The target is a DUF2591 domain-containing protein.

Target sequence: MSTDRELLELAAKAINGIYDSGTGCISLDGGIDYEQWEPLDDAGDAFRLAAALQFSVDFENGSVWGAGDLDMTRLGKVSVEQPCFRRAIVEAAAEIGRSMP

Starting binder sequence: KVILRFFFASPFSLDKNREEYIKKLIDNSDEIKNDLKQIAKLIKDYGYYGDEIMEMVDHYFDYLYAIAEGDEEAIKIVDDLKKVFYEILNN

Here is the predicted structure of the unmutated complex.
Amino acid sequence: MSTDRELLELAAKAINGIYDSGTGCISLDGGIDYEQWEPLDDAGDAFRLAAALQFSVDFENGSVWGAGDLDMTRLGKVSVEQPCFRRAIVEAAAEIGRSMP
Amino acid sequence: KVILRFFFASPFSLDKNREEYIKKLIDNSDEIKNDLKQIAKLIKDYGYYGDEIMEMVDHYFDYLYAIAEGDEEAIKIVDDLKKVFYEILNN
Repeated sequence: MSTDRELLELAAKAINGIYDSGTGCISLDGGIDYEQWEPLDDAGDAFRLAAALQFSVDFENGSVWGAGDLDMTRLGKVSVEQPCFRRAIVEAAAEIGRSMP
Repeated sequence: KVILRFFFASPFSLDKNREEYIKKLIDNSDEIKNDLKQIAKLIKDYGYYGDEIMEMVDHYFDYLYAIAEGDEEAIKIVDDLKKVFYEILNN
């Protein structure tokens, strides 16, 4: 729970959002409007996160790469034991959020 | 490599940059088509992983149609991308 909460807070930060862990909602307008946002559990939310950050998702190798060419840093990897592209995308977004001031 | 790529369009700000995003869709349609062909082949080869990948591709088409909304040329391009994808998947 706390690990996923931390990932979601960082992933939201990466897209300049404010995550409210108590409600599972994100605000993208500075805290005025909130909407349900569950990218670890909802493929649509995960997809929109990846699109917003312009990720490249390599389905064959189970990896998520940052914006730019194929030389960009691998930001996420799909677990062999519990494969989940949604989690790999959230973890990649969290890496970006973690690097932000 | 079998890659799903995004062409510089944020789903959170489509209305503000629609003309730019439609141009990027049109300009990159051949690359997107090639990527989708490879994804379709992967789905055929790996059956059960195909369901998870297929879910992401369905959202990708929704994303492309959202970009194309209101532009007849762009909509036809997305229709063709979807047609090519399913032709490979079903054969």

All structures and binding outcomes here were predicted by modelling, and none was measured.

Benchmarked against the starting design, the E55Y mutant ranked lower for predicted binding. Glu55, in the binder's second helix, had rested against target Ala43. With tyrosine there, the model could not place the binder reliably, so there were no new contacts to interpret. The ring may have been too bulky for the spot, but that is a guess. Glu55 stayed.

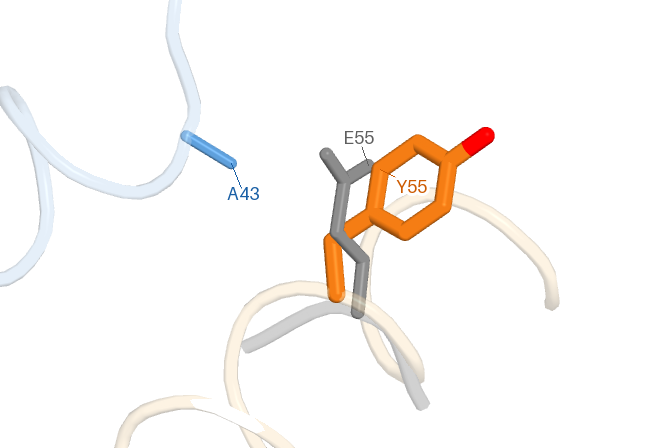
E55Y beside target Ala43, with the old side chain in gray, the new one in orange and target residues in blue. Only one of the repeated predictions is pictured each time, with dashes for its possible hydrogen bonds; some don't hold up in repeat predictions, and the text doesn't count them.

Predicted binding strength for F6L/M56F was higher than for the starting design. At binder loop position 6, leucine kept the phenylalanine's contacts with target Phe47, Ala50 and Ala51, reached Gln54, and added a backbone hydrogen bond with Phe55. In the second helix, Met56 had touched target Phe59, Arg86 and Ile89, and Phe56 extended that to Ala46, Phe47 and Phe85. A rigid aromatic ring plausibly filled this hydrophobic patch better, although either substitution could have supplied the gain. This mutant became the working design.

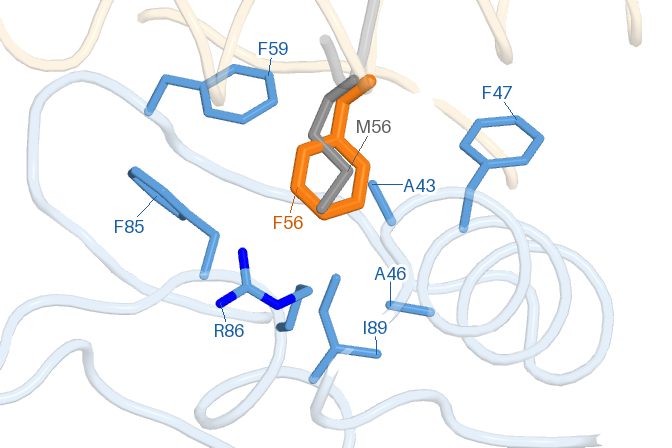
M56F among target Ala46, Phe47, Phe59, Phe85, Arg86 and Ile89.

Given F7W, the binder was predicted to bind much worse than the working design. Its loop residue Phe7 had only grazed target Gln54, Phe55 and Ala67, yet the tryptophan mutant had no dependable binding pose. Such light contacts did not explain the loss, though a larger ring might have disturbed the loop next to Leu6. Phe7 was kept.

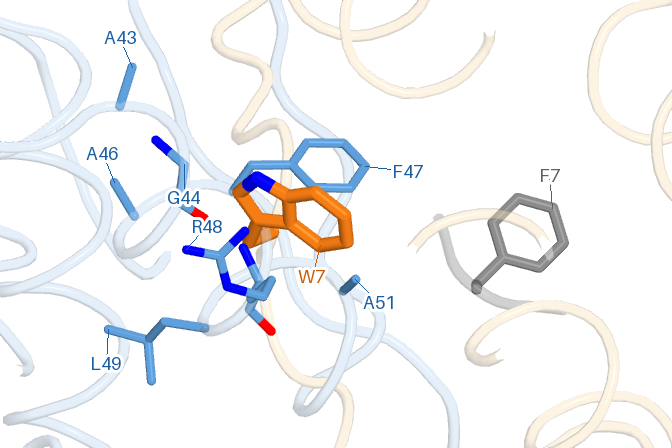
F7W laid onto the earlier design's pose, with target residues including Phe47, Arg48 and Ala51.

With L42Y, the binder was expected to bind more tightly. Leu42, in its first helix, had leaned on target Phe59, whereas tyrosine lay against the neighbouring Glu60. A longer side chain with a polar tip may have suited the acidic edge of that target loop, although no hydrogen bond appeared. Tyr42 joined the working design.

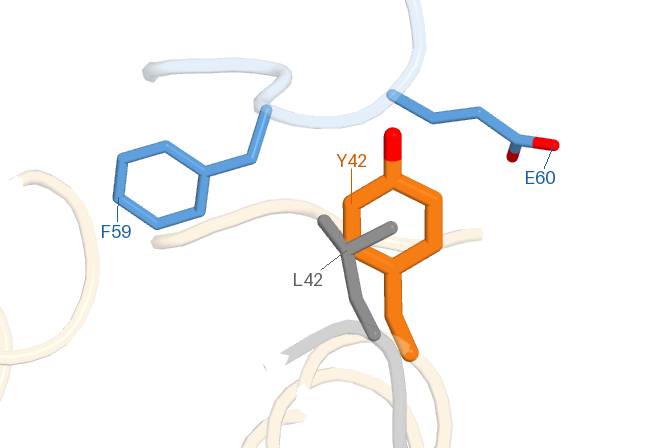
L42Y next to target Phe59 and Glu60.

H59F came out as a probable draw for predicted affinity. His59, in the binder's second helix, had packed against target Ala43, Gly44 and Phe47 and hydrogen bonded to the Gly44 backbone. Phenylalanine covered the same residues but could not make that bond. Perhaps the more hydrophobic ring made up for it. The working design kept histidine.

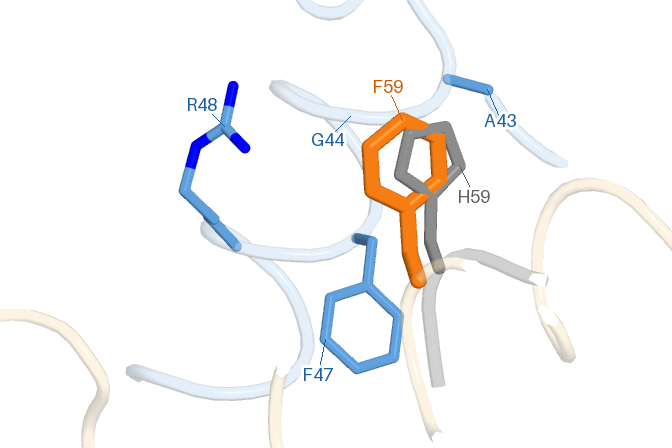
H59F with target Ala43, Gly44, Phe47 and Arg48.

Modelled in complex with the target, K1R/Y21N/M54I/H59F appeared to be a far stronger binder than the working design. Binder position 1 only brushed target Glu60 as either lysine or arginine. Positions 21 and 54, in the first and second helices, had no consistent target contact before or after, and binder Phe59 again gave up the hydrogen bond to Gly44 while keeping the packing.

Elsewhere, binder Phe8 gained a hydrogen bond from its backbone to target Gln54, and binder Ser10 settled against target Ala52. Binder Phe12 lost touch with target Ile15, as did binder Phe56 with target Phe59. Since H59F alone had been neutral, the gain presumably needed at least one of the other substitutions, perhaps through a shift in the binder's own packing. The contacts did not reveal which, and all four were carried forward.

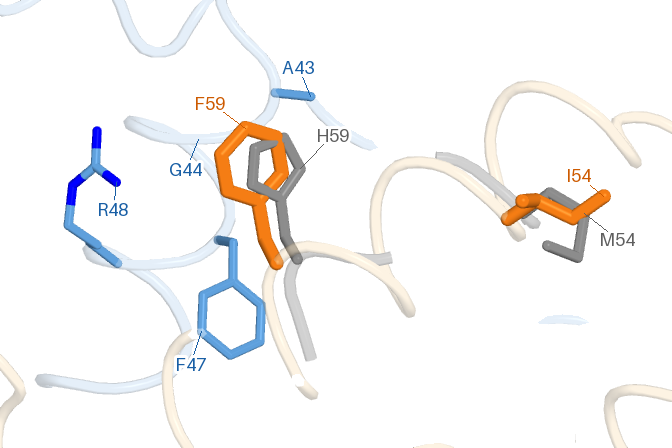
H59F and M54I, shown with target Ala43, Gly44, Phe47 and Arg48.

Set against this new working design, F8I/F12M ranked lower for predicted binding. Both positions lay in the loop after the binder's first strand. Ile8 lost the backbone hydrogen bond to target Gln54, and binder Ser10 came away from target Ala52. Met12 kept the phenylalanine's contacts with target Leu28 and Ala52 and added Ile15. A beta-branched isoleucine may have altered the loop's shape, but its effect could not be separated from the methionine's. Neither was kept.

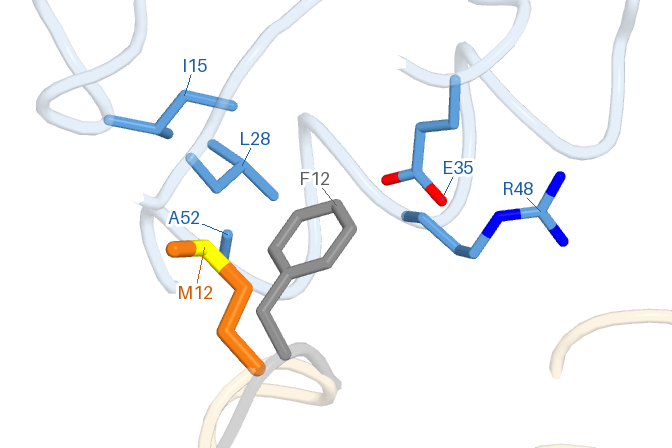
F12M with target Ile15, Leu28, Glu35, Arg48 and Ala52.

Predicted binding strength for I3S/L4F/L6H/F8L fell far below that of the working design. In the binder's first strand, Ile3 had packed against target Ser56 and Asp58, which the small serine hardly reached. Phe4 preserved the backbone pairing with target Val57 and the contact with Phe59, and added a hydrogen bond to Ser56.

In the following loop, neither His6 nor Leu8 held on to the target, so the hydrogen bonds to Phe55 and Gln54 disappeared. Binder Phe7 took over the patch of target Phe47, Ala50 and Ala51 that Leu6 had covered. This suggested a loop rearranging once its hydrophobic anchor turned polar, though no single substitution could be blamed. All were dropped.

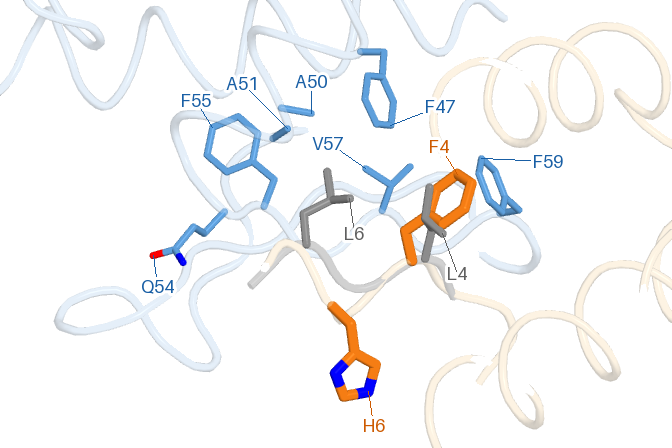
L4F and L6H with target Phe47, Ala50, Ala51, Gln54, Phe55, Val57 and Phe59.

Given F12Y, the binder would likely bind about as well as the working design. Tyrosine kept this loop position's contacts with target Leu28 and Ala52, added Ile15 and Arg48, and hydrogen bonded to Trp37. The cost of taking a hydroxyl out of water may have cancelled the benefit, a reminder that extra contacts need not improve predicted binding. Phe12 stayed.

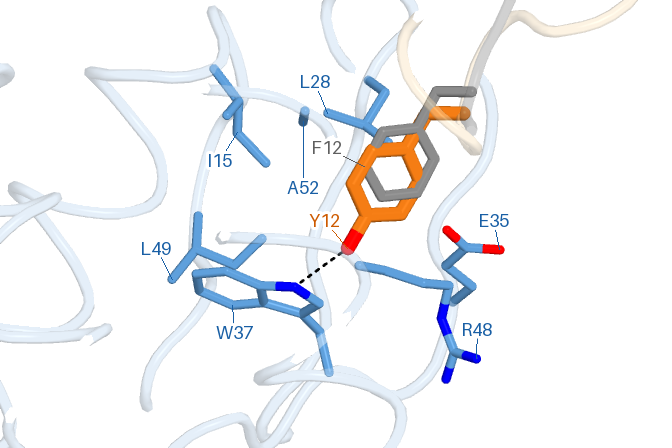
F12Y among target residues including Ile15, Leu28, Trp37, Arg48 and Ala52.

With E52K, the binder was expected to bind less tightly. Glu52, in its second helix, had packed against target Phe85, hydrogen bonded to that residue's backbone, and formed a salt bridge with Arg86. Lysine retained only the packing and put a positive charge near the arginine. Losing both polar interactions and adding repulsion was the likely cause, and new contacts from binder Val2 and Phe56 to target Phe59 did not make up for it. Glutamate was retained.

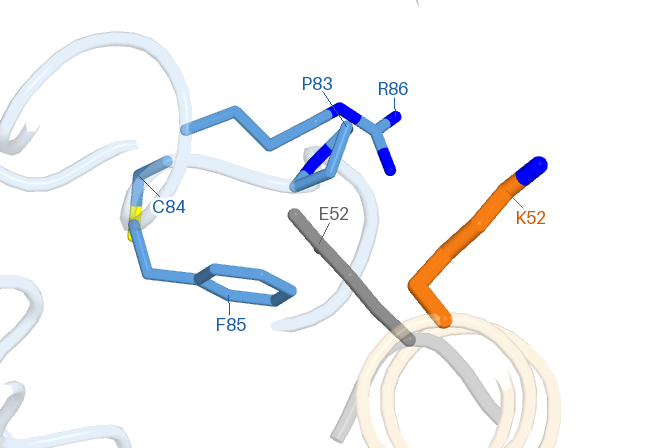
E52K beside target Pro83, Cys84, Phe85 and Arg86.

F7D/F12Y/F56I/Y60R pointed to a large loss of predicted affinity. Binder Asp7 skimmed target Gln54 much as phenylalanine had, and Tyr12 repeated the contacts that had been neutral on their own. In the second helix, Arg60 still met target Phe47, as tyrosine had, but Ile56 gave up target Ala46, Phe47, Arg86 and Ile89 and touched only Phe59. That lost packing was the most visible damage, though the new charges at positions 7 and 60 could also have hurt. The working design was unchanged.

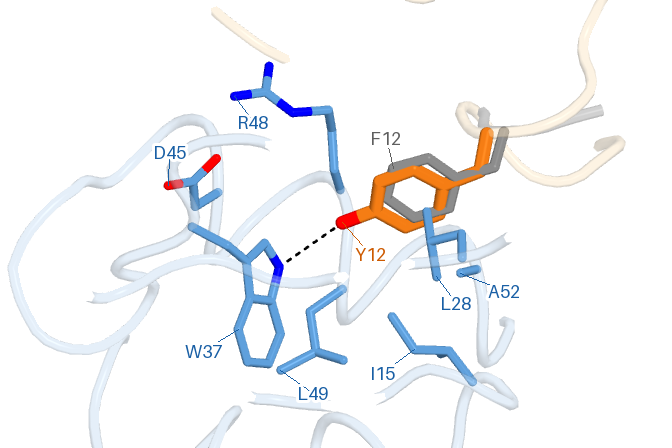
F12Y from this mutant, with target residues including Ile15, Leu28, Trp37, Arg48 and Ala52.

In the modelled complex, F7N looked like a weaker binder than the working design. Asparagine lost the faint contact that binder Phe7 had made with target Gln54, which seemed too little to account for the result. Since tryptophan had also fared badly, phenylalanine may have had the right size and hydrophobicity to support the binder's own loop. It stayed in place.

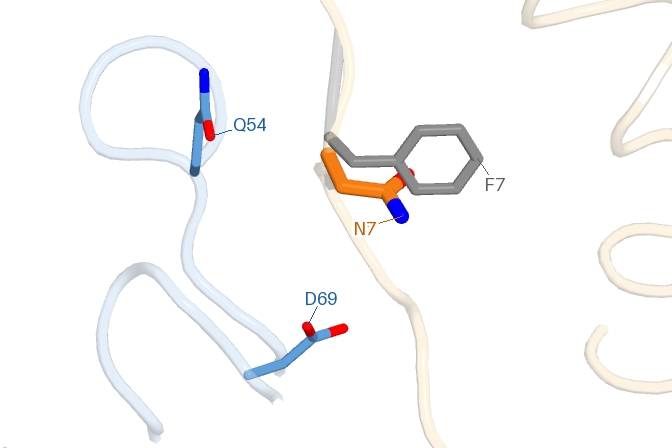
F7N near target Gln54 and Asp69.

Compared with the working design, R5A ranked about equally for predicted binding. Arginine and alanine at this position in the binder's first strand both made only glancing contact with target Phe55 and Ser56, so the long, charged side chain apparently contributed little. Arg5 was left as it was.

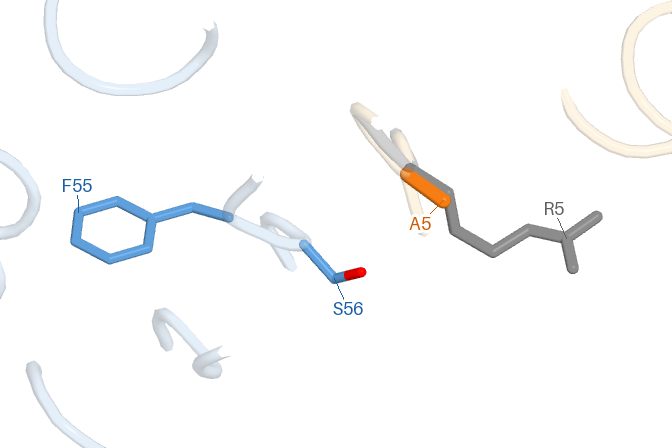
R5A alongside target Phe55 and Ser56.

Predicted binding strength for R5I/E52D was lower than for the working design. Binder Ile5 remained marginal, just brushing target Ser56. Asp52 kept the packing on target Phe85 and the salt bridge with Arg86 but lost the hydrogen bond to the Phe85 backbone, and binder Tyr49 slipped off target Pro83. As position 5 had tolerated alanine, the shorter reach of aspartate was the likelier cause, though isoleucine was not tested alone. Neither substitution was adopted.

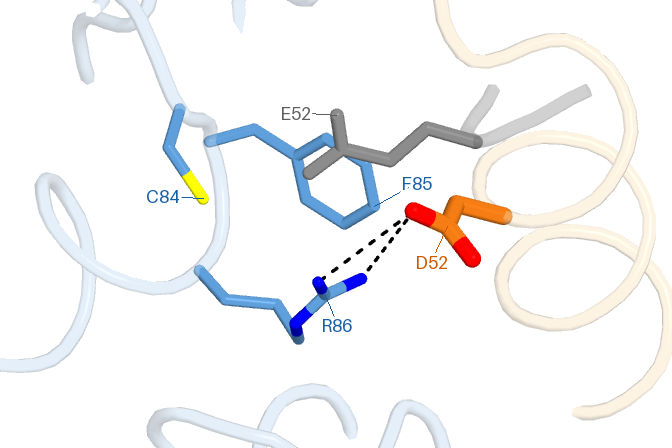
E52D with target Cys84, Phe85 and Arg86.

Given L6K/Y63A, the binder was predicted to bind far worse. Its Lys6 left the hydrophobic patch of target Phe47, Ala50 and Ala51 and lost the backbone hydrogen bond with Phe55. Further along the loop, binder Phe8 and Ser10 let go of target Gln54 and Ala52. In the second helix, Ala63 still touched target Phe47 but no longer reached Ala51 as tyrosine had. Both changes stripped cover from the same nonpolar surface, so either may have mattered, and both were discarded.

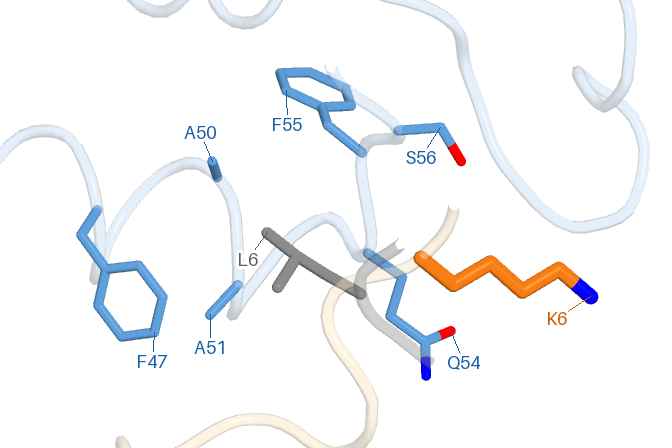
L6K with target Phe47, Ala50, Ala51, Gln54, Phe55 and Ser56.

With E52I, the binder was expected to bind much less tightly. Isoleucine could form neither the salt bridge with target Arg86 nor the hydrogen bond to Phe85, and it scarcely touched Phe85 at all. Binder Phe56 also lost target Ala46. Taken with the lysine and aspartate mutants, this suggested that the position needed both the length and the charge of glutamate, which was kept.

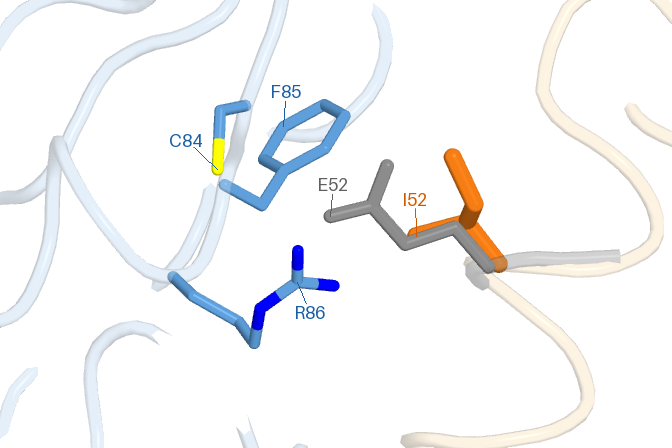
E52I beside target Cys84, Phe85 and Arg86.

The best design overall carried K1R/F6L/Y21N/L42Y/M54I/M56F/H59F. It was predicted to bind far better than the starting design, with a confidently modelled interface.

Final binder sequence: RVILRLFFASPFSLDKNREENIKKLIDNSDEIKNDLKQIAKYIKDYGYYGDEIIEFVDFYFDYLYAIAEGDEEAIKIVDDLKKVFYEILNN

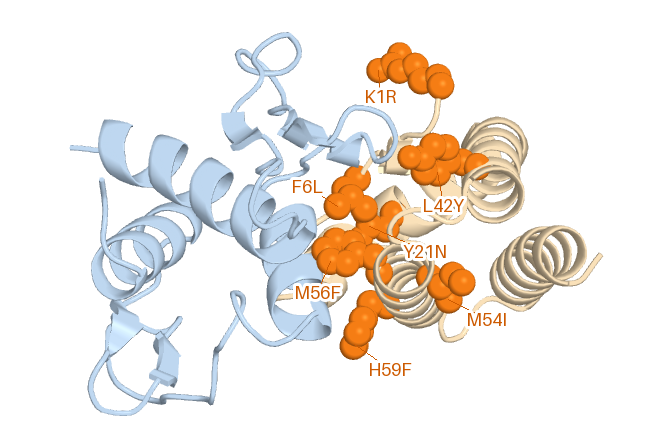
The whole final complex, with the target in pale blue, the binder in pale orange and side chains that differ from the start as orange spheres.

For this target, the predictions favored a binder that paired its backbone with the stretch from target Phe55 to Phe59, using binder Val2, Leu4 and Leu6, and covered the hydrophobic surface around target Phe47. That cover came from leucine at binder position 6 and aromatic rings at 56, 59, 60 and 63, with histidine and phenylalanine comparable at 59. At the edges, the models preferred binder Glu52 against target Phe85 and Arg86, and binder Tyr42 against target Glu60. They also favored keeping phenylalanine at binder position 7, despite its slight contact, while position 12 accepted tyrosine and position 5 accepted alanine.

The changes to avoid, on these predictions, were replacing binder Glu52 or Phe7 and putting tyrosine at 55. Polar or charged residues at binder position 6, aliphatic ones at 8 and smaller ones at 56 or 63 also looked unfavorable, although those were only tried alongside other substitutions.